# Nanobody design against barstar

The target is barstar (barnase inhibitor) from Glycomycetaceae: MIDLDAMDEREFIAFVGRRPGMFTGRVTYDAVTSFLTGYARGAARNGGHGLDGLREWLLQRLGHGSPLGWPGIVLQLTFPDAEQLPTEFTPAQQETALRTLFDLLDAFLAERAATPD

Starting nanobody, numbered sequentially along the chain: QVQLQESGGGLVQAGGSLRLSCAASGRTFSLMNMGWFRQAPGKEREFVATIRWIGSSTYYTDSVKGRFTISRDNAKNTVYLQMNSLKPDDTAVYYCAADIRLGRPLTSPNDVEYWGQGTQVTVSS

Folding the sequences together gives this model.
């Protein structure tokens, strides 16, 4: 039996990445990032850190500015040669975007844990 | 921190081949643009080949196109440079390079965040 309440934040986010269908009705980039946005707001309202600092961290990885929120910056990193980000995703683009998302989230959470505020 | 260690350099006759390897230690190899640069005696360090972190996009300086192939193996945290049809002008110290800024290709020495120690390649005529 998996005990979600026993996981730290990095473990929980990794679990969401392995089993996104447990948390969303559809396993798409939009649905998963919407869930994570809600999760982060819930965590912040309850004294946790949520995804605080994520957008700033992603901007450093992007290497230039962006007007987009963090889900859009993840897509800019995922499709770095695209002149325009996809508005509809092929199944391959969905898989790539979701894999990229959770790789970046894990790296962010590991680095934030090493430099707490 | 990321540490990069090159291997596979040496002395080879013109027309020969060598394969360079660069093993990365530390975290997040799969989240780095990787590349190879070289420095010949008396010259500045120059771009040779780069491979993006995603999408398998590769870029080469003109003098090596068709002869050199960059590849990466994220499971082994290793980037490779296969060098075929070697020429005396390819003689240089070859450096593995990495950049965590993923939104641009790694084609300038000024964009390199982590350097390896270098491996000597000498091509005799």

All structures and binding effects here are computed predictions, with no experimental measurement behind them.

Step 1. Binder Trp53, in CDR2, is changed to Ser. The tryptophan hydrogen-bonds to the backbone of target Leu77 and packs against Leu77 and Thr100. Computed binding goes down sharply, and Trp53 stays. Serine makes no stable contact, and binder Ser57 loses its hydrogen bond to target Asp81. The large indole ring probably anchors the loop.

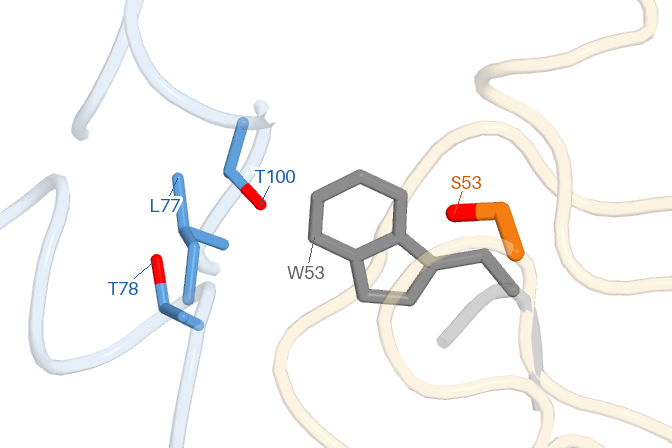
Trp53 to Ser near target Leu77, Thr78 and Thr100, with the old side chain gray, the new one orange and target residues blue. Here and below, any dashes link polar atoms that lie close in one sampled model; the discussion ignores those that don't recur across predictions.

Step 2. The substitution is Arg101 to Leu in CDR3, where the arginine rests against target Gly63. The variant is far inferior by the score and is dropped. Leucine also rests on Gly63, and binder Leu102 gains packing on target Arg61, so the contacts do not explain the loss.

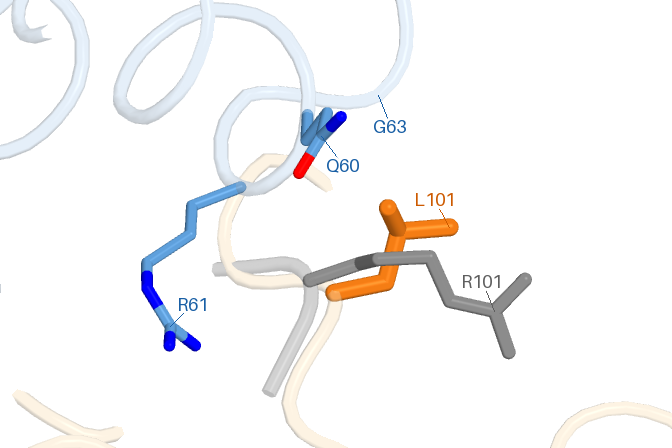
Arg101 to Leu near target Gln60, Arg61 and Gly63.

Step 3. In CDR1, Leu31 to Ile alters a side chain that only grazes target Asp103, Leu104 and Ala107. Computed binding goes down, so leucine stays. Isoleucine grazes the same residues, but binder Arg27 now lies near target Arg10, and repulsion between these positive charges may contribute.

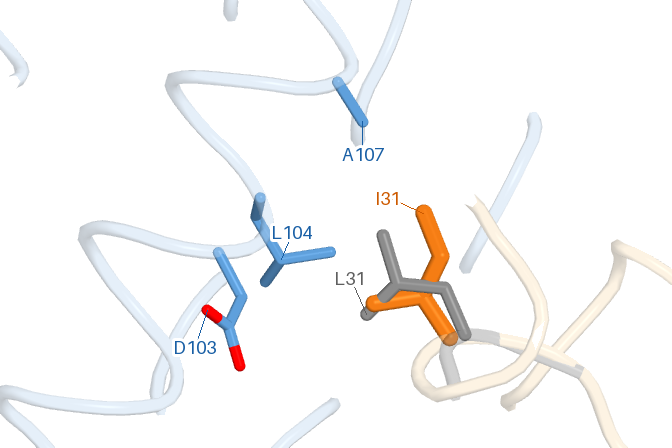
Leu31 to Ile near target Asp103, Leu104 and Ala107.

Step 4. Ser30 to Phe, Leu31 to Thr and Arg101 to Ile are combined. Ser30 has no stable contact, Leu31 skims the target helix around Leu104, and Arg101 lies on target Gly63. The combination is inferior by the score and is discarded. Phe30 packs on target Asp103, the backbone of Thr31 hydrogen-bonds to target Arg61, and Ile101 makes only light contact. Binder Ile54 leaves target Pro80, and binder Arg27 gains a salt bridge to target Asp106 but again nears Arg10. No one substitution can be blamed.

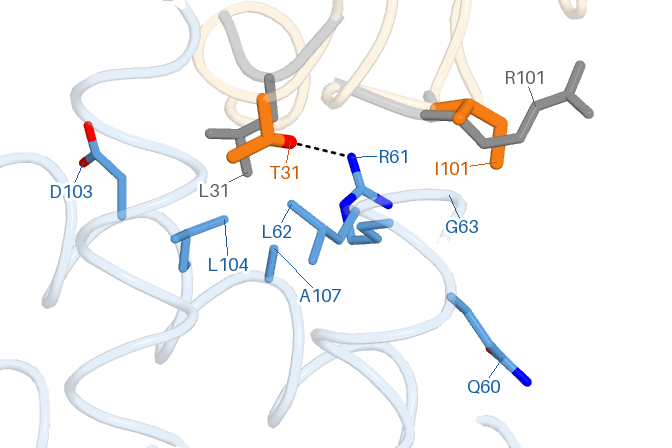
Leu31 to Thr and Arg101 to Ile, with target Gln60 to Gly63, Asp103, Leu104 and Ala107.

Step 5. Arg101 to Ile is paired with Gly103 to Lys. The arginine touches target Gly63, and the glycine makes a backbone hydrogen bond with target Leu62. Computed binding goes down, leaving the starting nanobody as the best design so far. The pose shifts: Ile101 packs on target Arg61, Leu77 and Leu104, while Lys103 packs on target Leu62 and hydrogen-bonds to His64. CDR2, however, loses the hydrogen bonds from Trp53 to target Leu77 and from Ser57 to target Asp81, which may outweigh the gains.

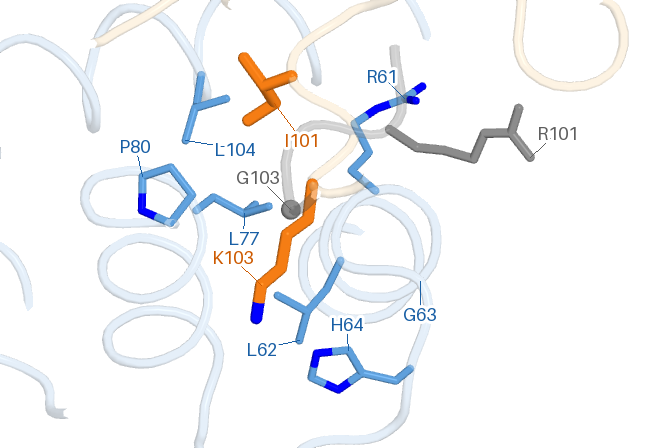
Gly103 to Lys and Arg101 to Ile, with target Arg61 to His64, Leu77, Pro80 and Leu104.

Step 6. Arg101 to Thr puts a small polar side chain in place of the one on target Gly63. Computed binding goes up, and this becomes the best design so far. Threonine only brushes target Gln60 to Gly63, while binder Gly103 gains a backbone hydrogen bond with target Arg61. Better backbone pairing may help, though that bond also appears in step 4.

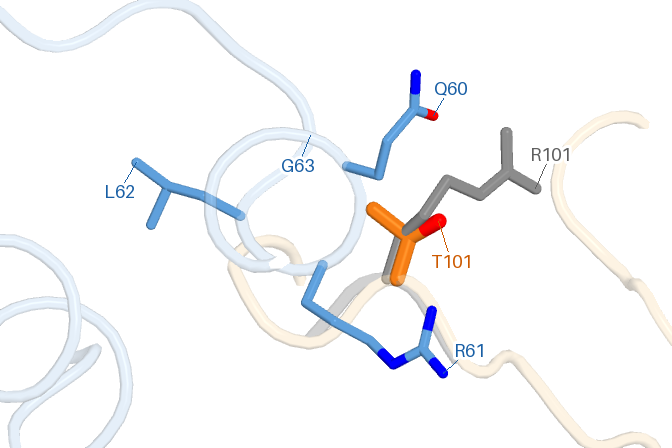
Arg101 to Thr beside target Gln60 to Gly63.

Step 7. The substitutions are Arg27 to Ser, Tyr59 to Gly and Thr101 to Ser. Arg27 forms a salt bridge with target Glu111 while lying near the like-charged Arg61, Tyr59 hydrogen-bonds to target Asp81, and Thr101 brushes target Gln60 to Gly63. By the score the result is far inferior, and none is kept. Ser27 and Gly59 make no stable contact, and Ser101 remains marginal. Losing two partners for the target's acidic residues is a plausible cause.

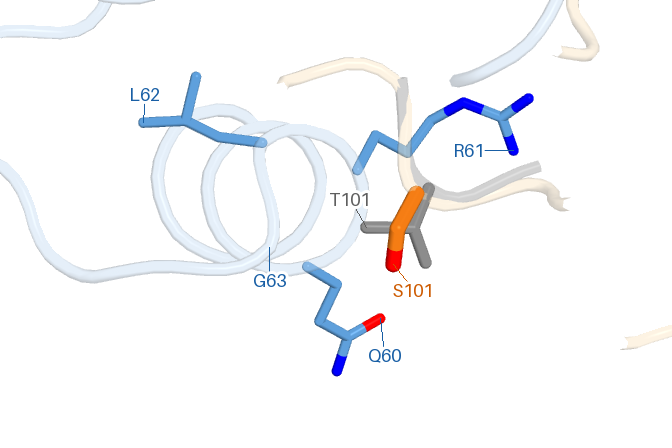
Thr101 to Ser beside target Gln60 to Gly63.

Step 8. Ser30 to Phe and Leu31 to Thr are made together with Gly55 to Leu. Of the old residues, only Leu31 has any regular contact, lightly touching target Asp103, Leu104 and Ala107. The variant is superior by the score, and all three are carried forward. In a shifted pose, Thr31 packs on target Trp57 and hydrogen-bonds to Glu111, Leu55 packs on target Arg99, and Phe30 has no stable contact. Binder Phe29 gains target Ala110 and Glu111, and binder Arg52 trades its salt bridge with target Asp81 for a hydrogen bond to the Leu77 backbone. Trp53 moves from target Leu77 and Thr100 to Asp103, Leu104 and Ala107. Broader coverage of that helix probably helps, but no substitution is isolated.

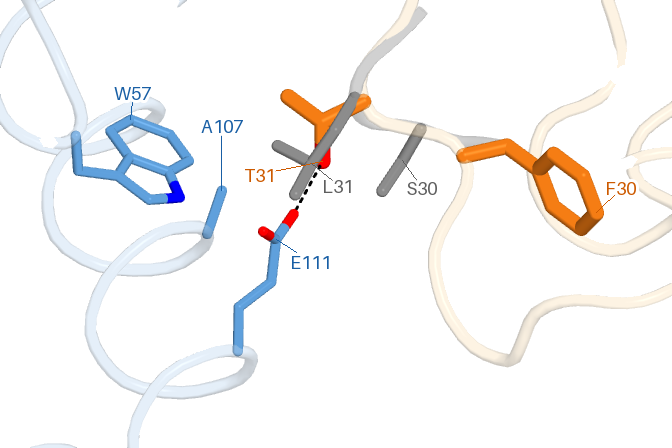
Leu31 to Thr and Ser30 to Phe, with the old binder laid onto the new pose near target Trp57, Ala107 and Glu111.

Step 9. Thr31 to Leu and Leu55 to Gly accompany Gly103 to Arg. Thr31 touches target Trp57 and Glu111, Leu55 lies on target Arg99, and Gly103 pairs with the backbone of target Arg61. Computed binding goes down steeply, and the step 8 design stands. No reliable pose emerges. The two reversions may remove support for the shifted pose, although Arg103 could also be responsible.

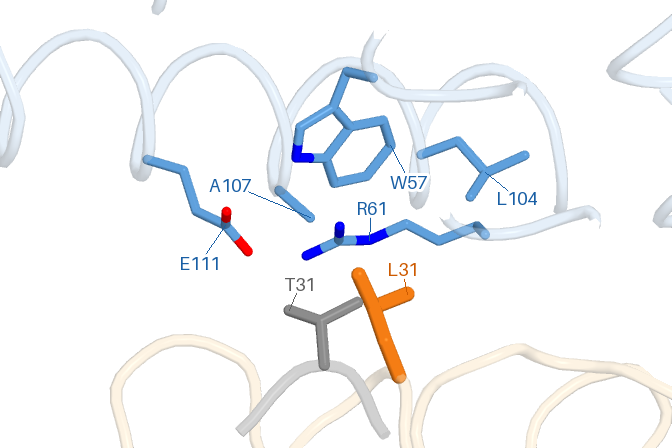
Thr31 to Leu near target Trp57, Arg61, Leu104, Ala107 and Glu111.

Step 10. CDR2 receives Arg52 to His and Ile54 to Leu. Arg52 hydrogen-bonds to the backbone of target Leu77 and packs on Pro80, while Ile54 packs on target Leu77 and Thr100. The pair is far inferior by the score and is dropped. Placement on the target is too uncertain to read contacts. Histidine may be too short to replace arginine's hydrogen bond, but neither substitution is tested alone.

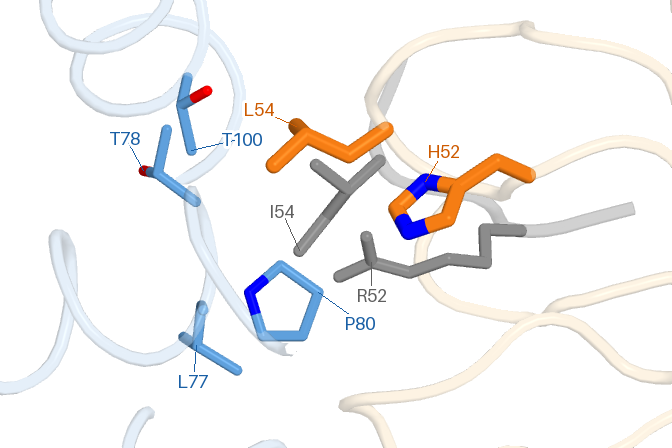
Ile54 to Leu and Arg52 to His near target Leu77, Thr78, Pro80 and Thr100.

Step 11. Phe29 to Leu, Leu55 to Gln and Leu102 to Gly alter all three loops. Phe29 covers target Ala110, Glu111 and Ala114, Leu55 meets target Arg99, and Leu102 both packs on target Arg61 and pairs with its backbone. Computed binding goes far down, so all three are discarded. The model finds no dependable pose, perhaps because hydrophobic surface shrinks at three sites at once.

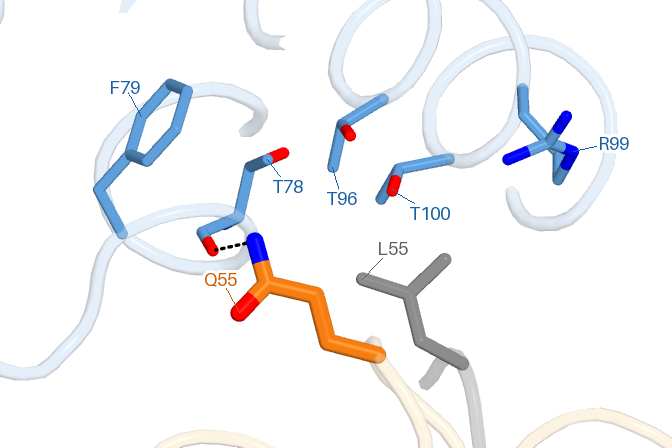
Leu55 to Gln near target Thr78, Phe79, Thr96, Arg99 and Thr100.

Step 12. Arg52 to Leu comes with Trp53 to Lys. Arg52 contacts target Leu77 and Pro80, and Trp53 lies across target Asp103, Leu104 and Ala107. The score marks this variant as far inferior, and it is set aside. Its pose is uncertain. Leucine has no side-chain hydrogen-bond donor and lysine lacks the broad indole face, so both substitutions plausibly cost contacts.

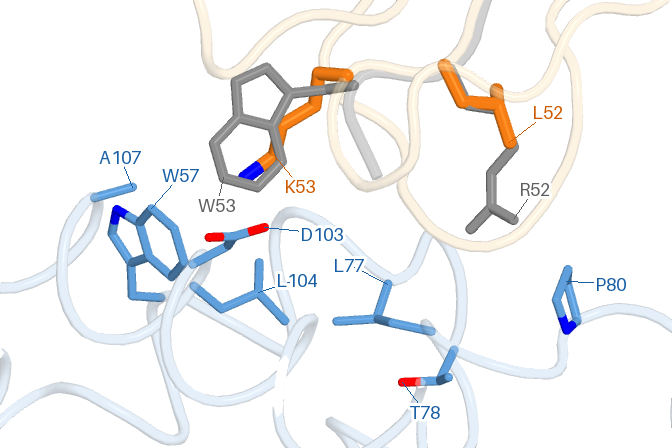
Trp53 to Lys and Arg52 to Leu, laid onto the earlier design's pose near target Trp57, Leu77, Pro80, Asp103, Leu104 and Ala107.

Step 13. Arg52 to Lys, Ile54 to Leu and Leu55 to Ile each keep the side chain's chemical class. The old residues contact target Leu77 and Pro80, Leu77 and Thr100, and Arg99, respectively. Computed binding goes down, and the step 8 design remains. Leu54 adds target Leu104, but Lys52 loses the hydrogen bond to target Leu77, Ile55 only skims target Thr96 and Thr100, and binder Gly103 loses its backbone bond to target Arg61. Exact shape appears to matter in this loop.

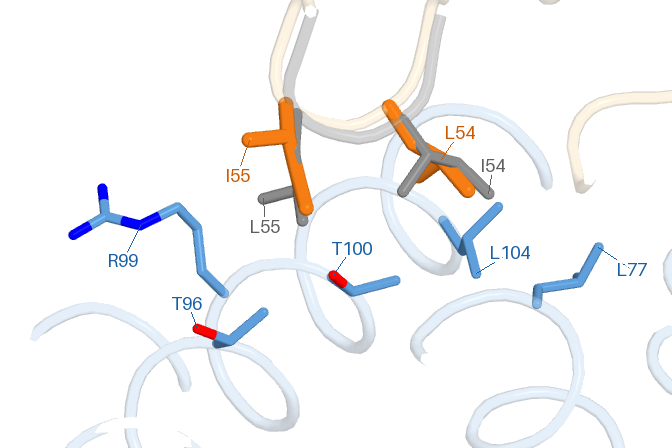
Ile54 to Leu and Leu55 to Ile near target Leu77, Thr96, Arg99, Thr100 and Leu104.

Step 14. Thr101 to Ile is combined with Gly103 to Lys. Thr101 brushes target Arg61 to Gly63, and Gly103 has its backbone hydrogen bond with target Arg61. Computed binding goes up, making this the best design so far. Ile101 packs on target Gly63, while Lys103 packs on target Leu62 and Pro80 and hydrogen-bonds to His64. Lysine's long carbon chain and polar tip seem suited to this mixed surface. The same two residues are inferior in step 5, so their value probably depends on the surrounding sequence and pose.

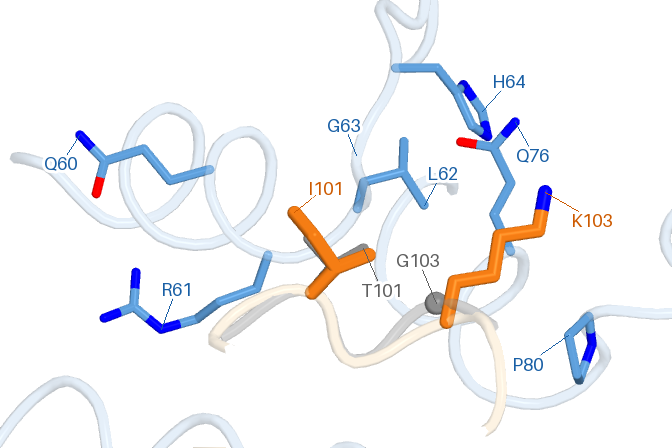
Gly103 to Lys and Thr101 to Ile, with target Gln60 to His64, Gln76 and Pro80.

Step 15. Ile101 to Arg restores the original residue at the position resting on target Gly63. Computed binding is essentially unchanged, and isoleucine stays. Arginine packs on the same glycine, and binder Arg104 gains a hydrogen bond to the target Pro80 backbone and a salt bridge with Asp81, without net benefit. This suggests that the gain in step 14 does not require isoleucine.

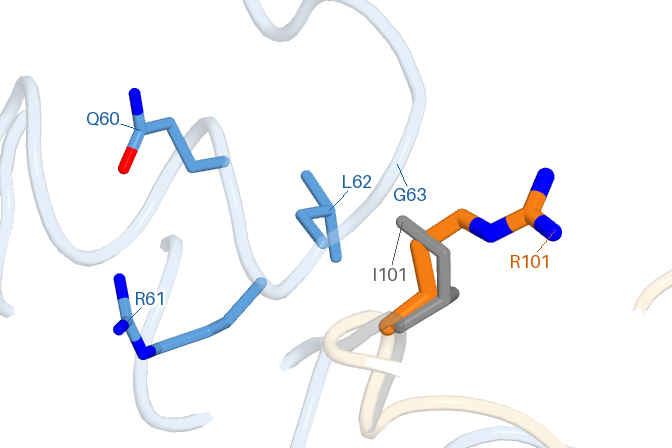
Ile101 to Arg beside target Gln60 to Gly63.

Step 16. Leu55 to Phe enlarges a side chain that now packs on target Thr96. The variant is inferior by the score, so leucine is retained. Phenylalanine reaches both Thr96 and Arg99 of the target, and binder Thr31 gains target Ala107. These added contacts do not account for the decline, though the rigid ring may fit less comfortably.

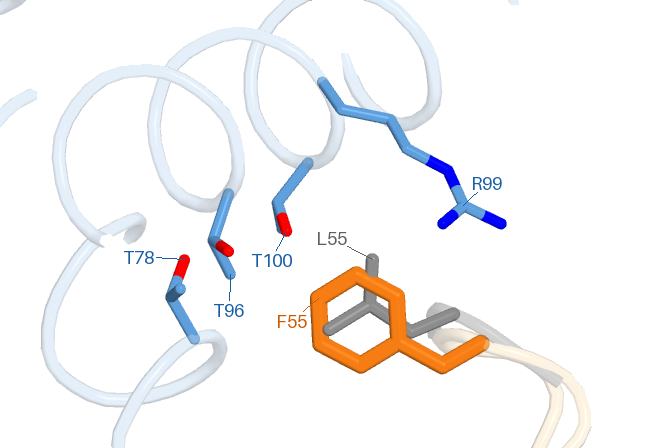
Leu55 to Phe near target Thr78, Thr96, Arg99 and Thr100.

Step 17. Phe29 to His exchanges the ring that covers target Ala110, Glu111 and Ala114. The two designs are about level by the score, and phenylalanine stays. Histidine still packs on Ala110 and Glu111, and a new hydrogen bond to the Ala110 backbone may offset the lost packing on Ala114.

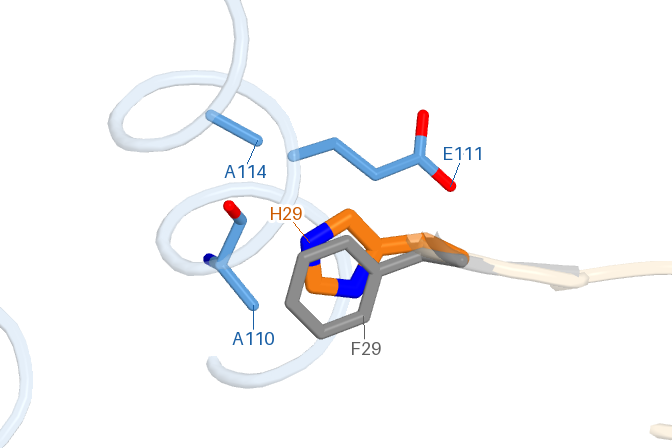
Phe29 to His near target Ala110, Glu111 and Ala114.

The best design overall comes from step 14 and carries Ser30 to Phe, Leu31 to Thr, Gly55 to Leu, Arg101 to Ile and Gly103 to Lys. It is far superior to the start by the score, with a confidently predicted interface.

Final sequence: QVQLQESGGGLVQAGGSLRLSCAASGRTFFTMNMGWFRQAPGKEREFVATIRWILSSTYYTDSVKGRFTISRDNAKNTVYLQMNSLKPDDTAVYYCAADIILKRPLTSPNDVEYWGQGTQVTVSS

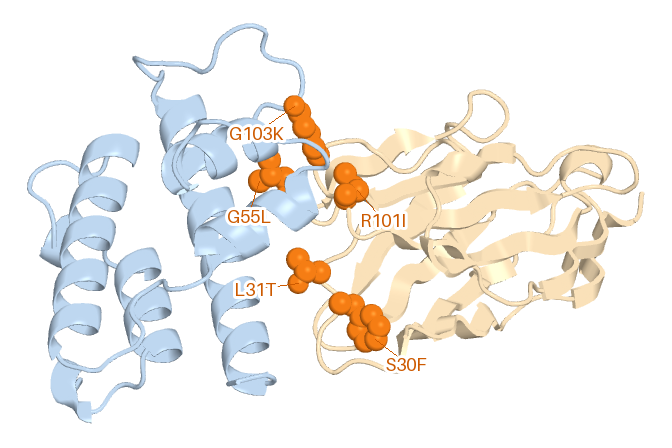
The final complex, with the target pale blue, the binder pale orange and side chains that differ from the start as orange spheres.

The predictions favor a binder that engages this target with all three loops. In CDR1, they favor a ring at position 29, Phe or His, over target Ala110 and Glu111, and a small polar Thr31 against target Trp57 and Glu111. In CDR2, Arg52 hydrogen-bonds to the target Leu77 backbone, the broad ring of Trp53 covers target Asp103, Leu104 and Ala107, and the aliphatic Ile54 and Leu55 meet target Leu77 and Thr96. In CDR3, hydrophobic Ile100 and Leu102 pack on target Arg61, with Leu102 also pairing with its backbone, while the long Lys103 reaches target Leu62, His64 and Pro80. Position 101 accepts Ile or Arg in this setting.

The predictions disfavor Ser at 53 and Leu at 101 in the starting design, and Phe at 55 in the final one. Every variant replacing Arg52 is also inferior by the score, though always alongside other substitutions. Extra contacts alone do not ensure better computed binding, and substitutions are worth retesting once the pose has shifted.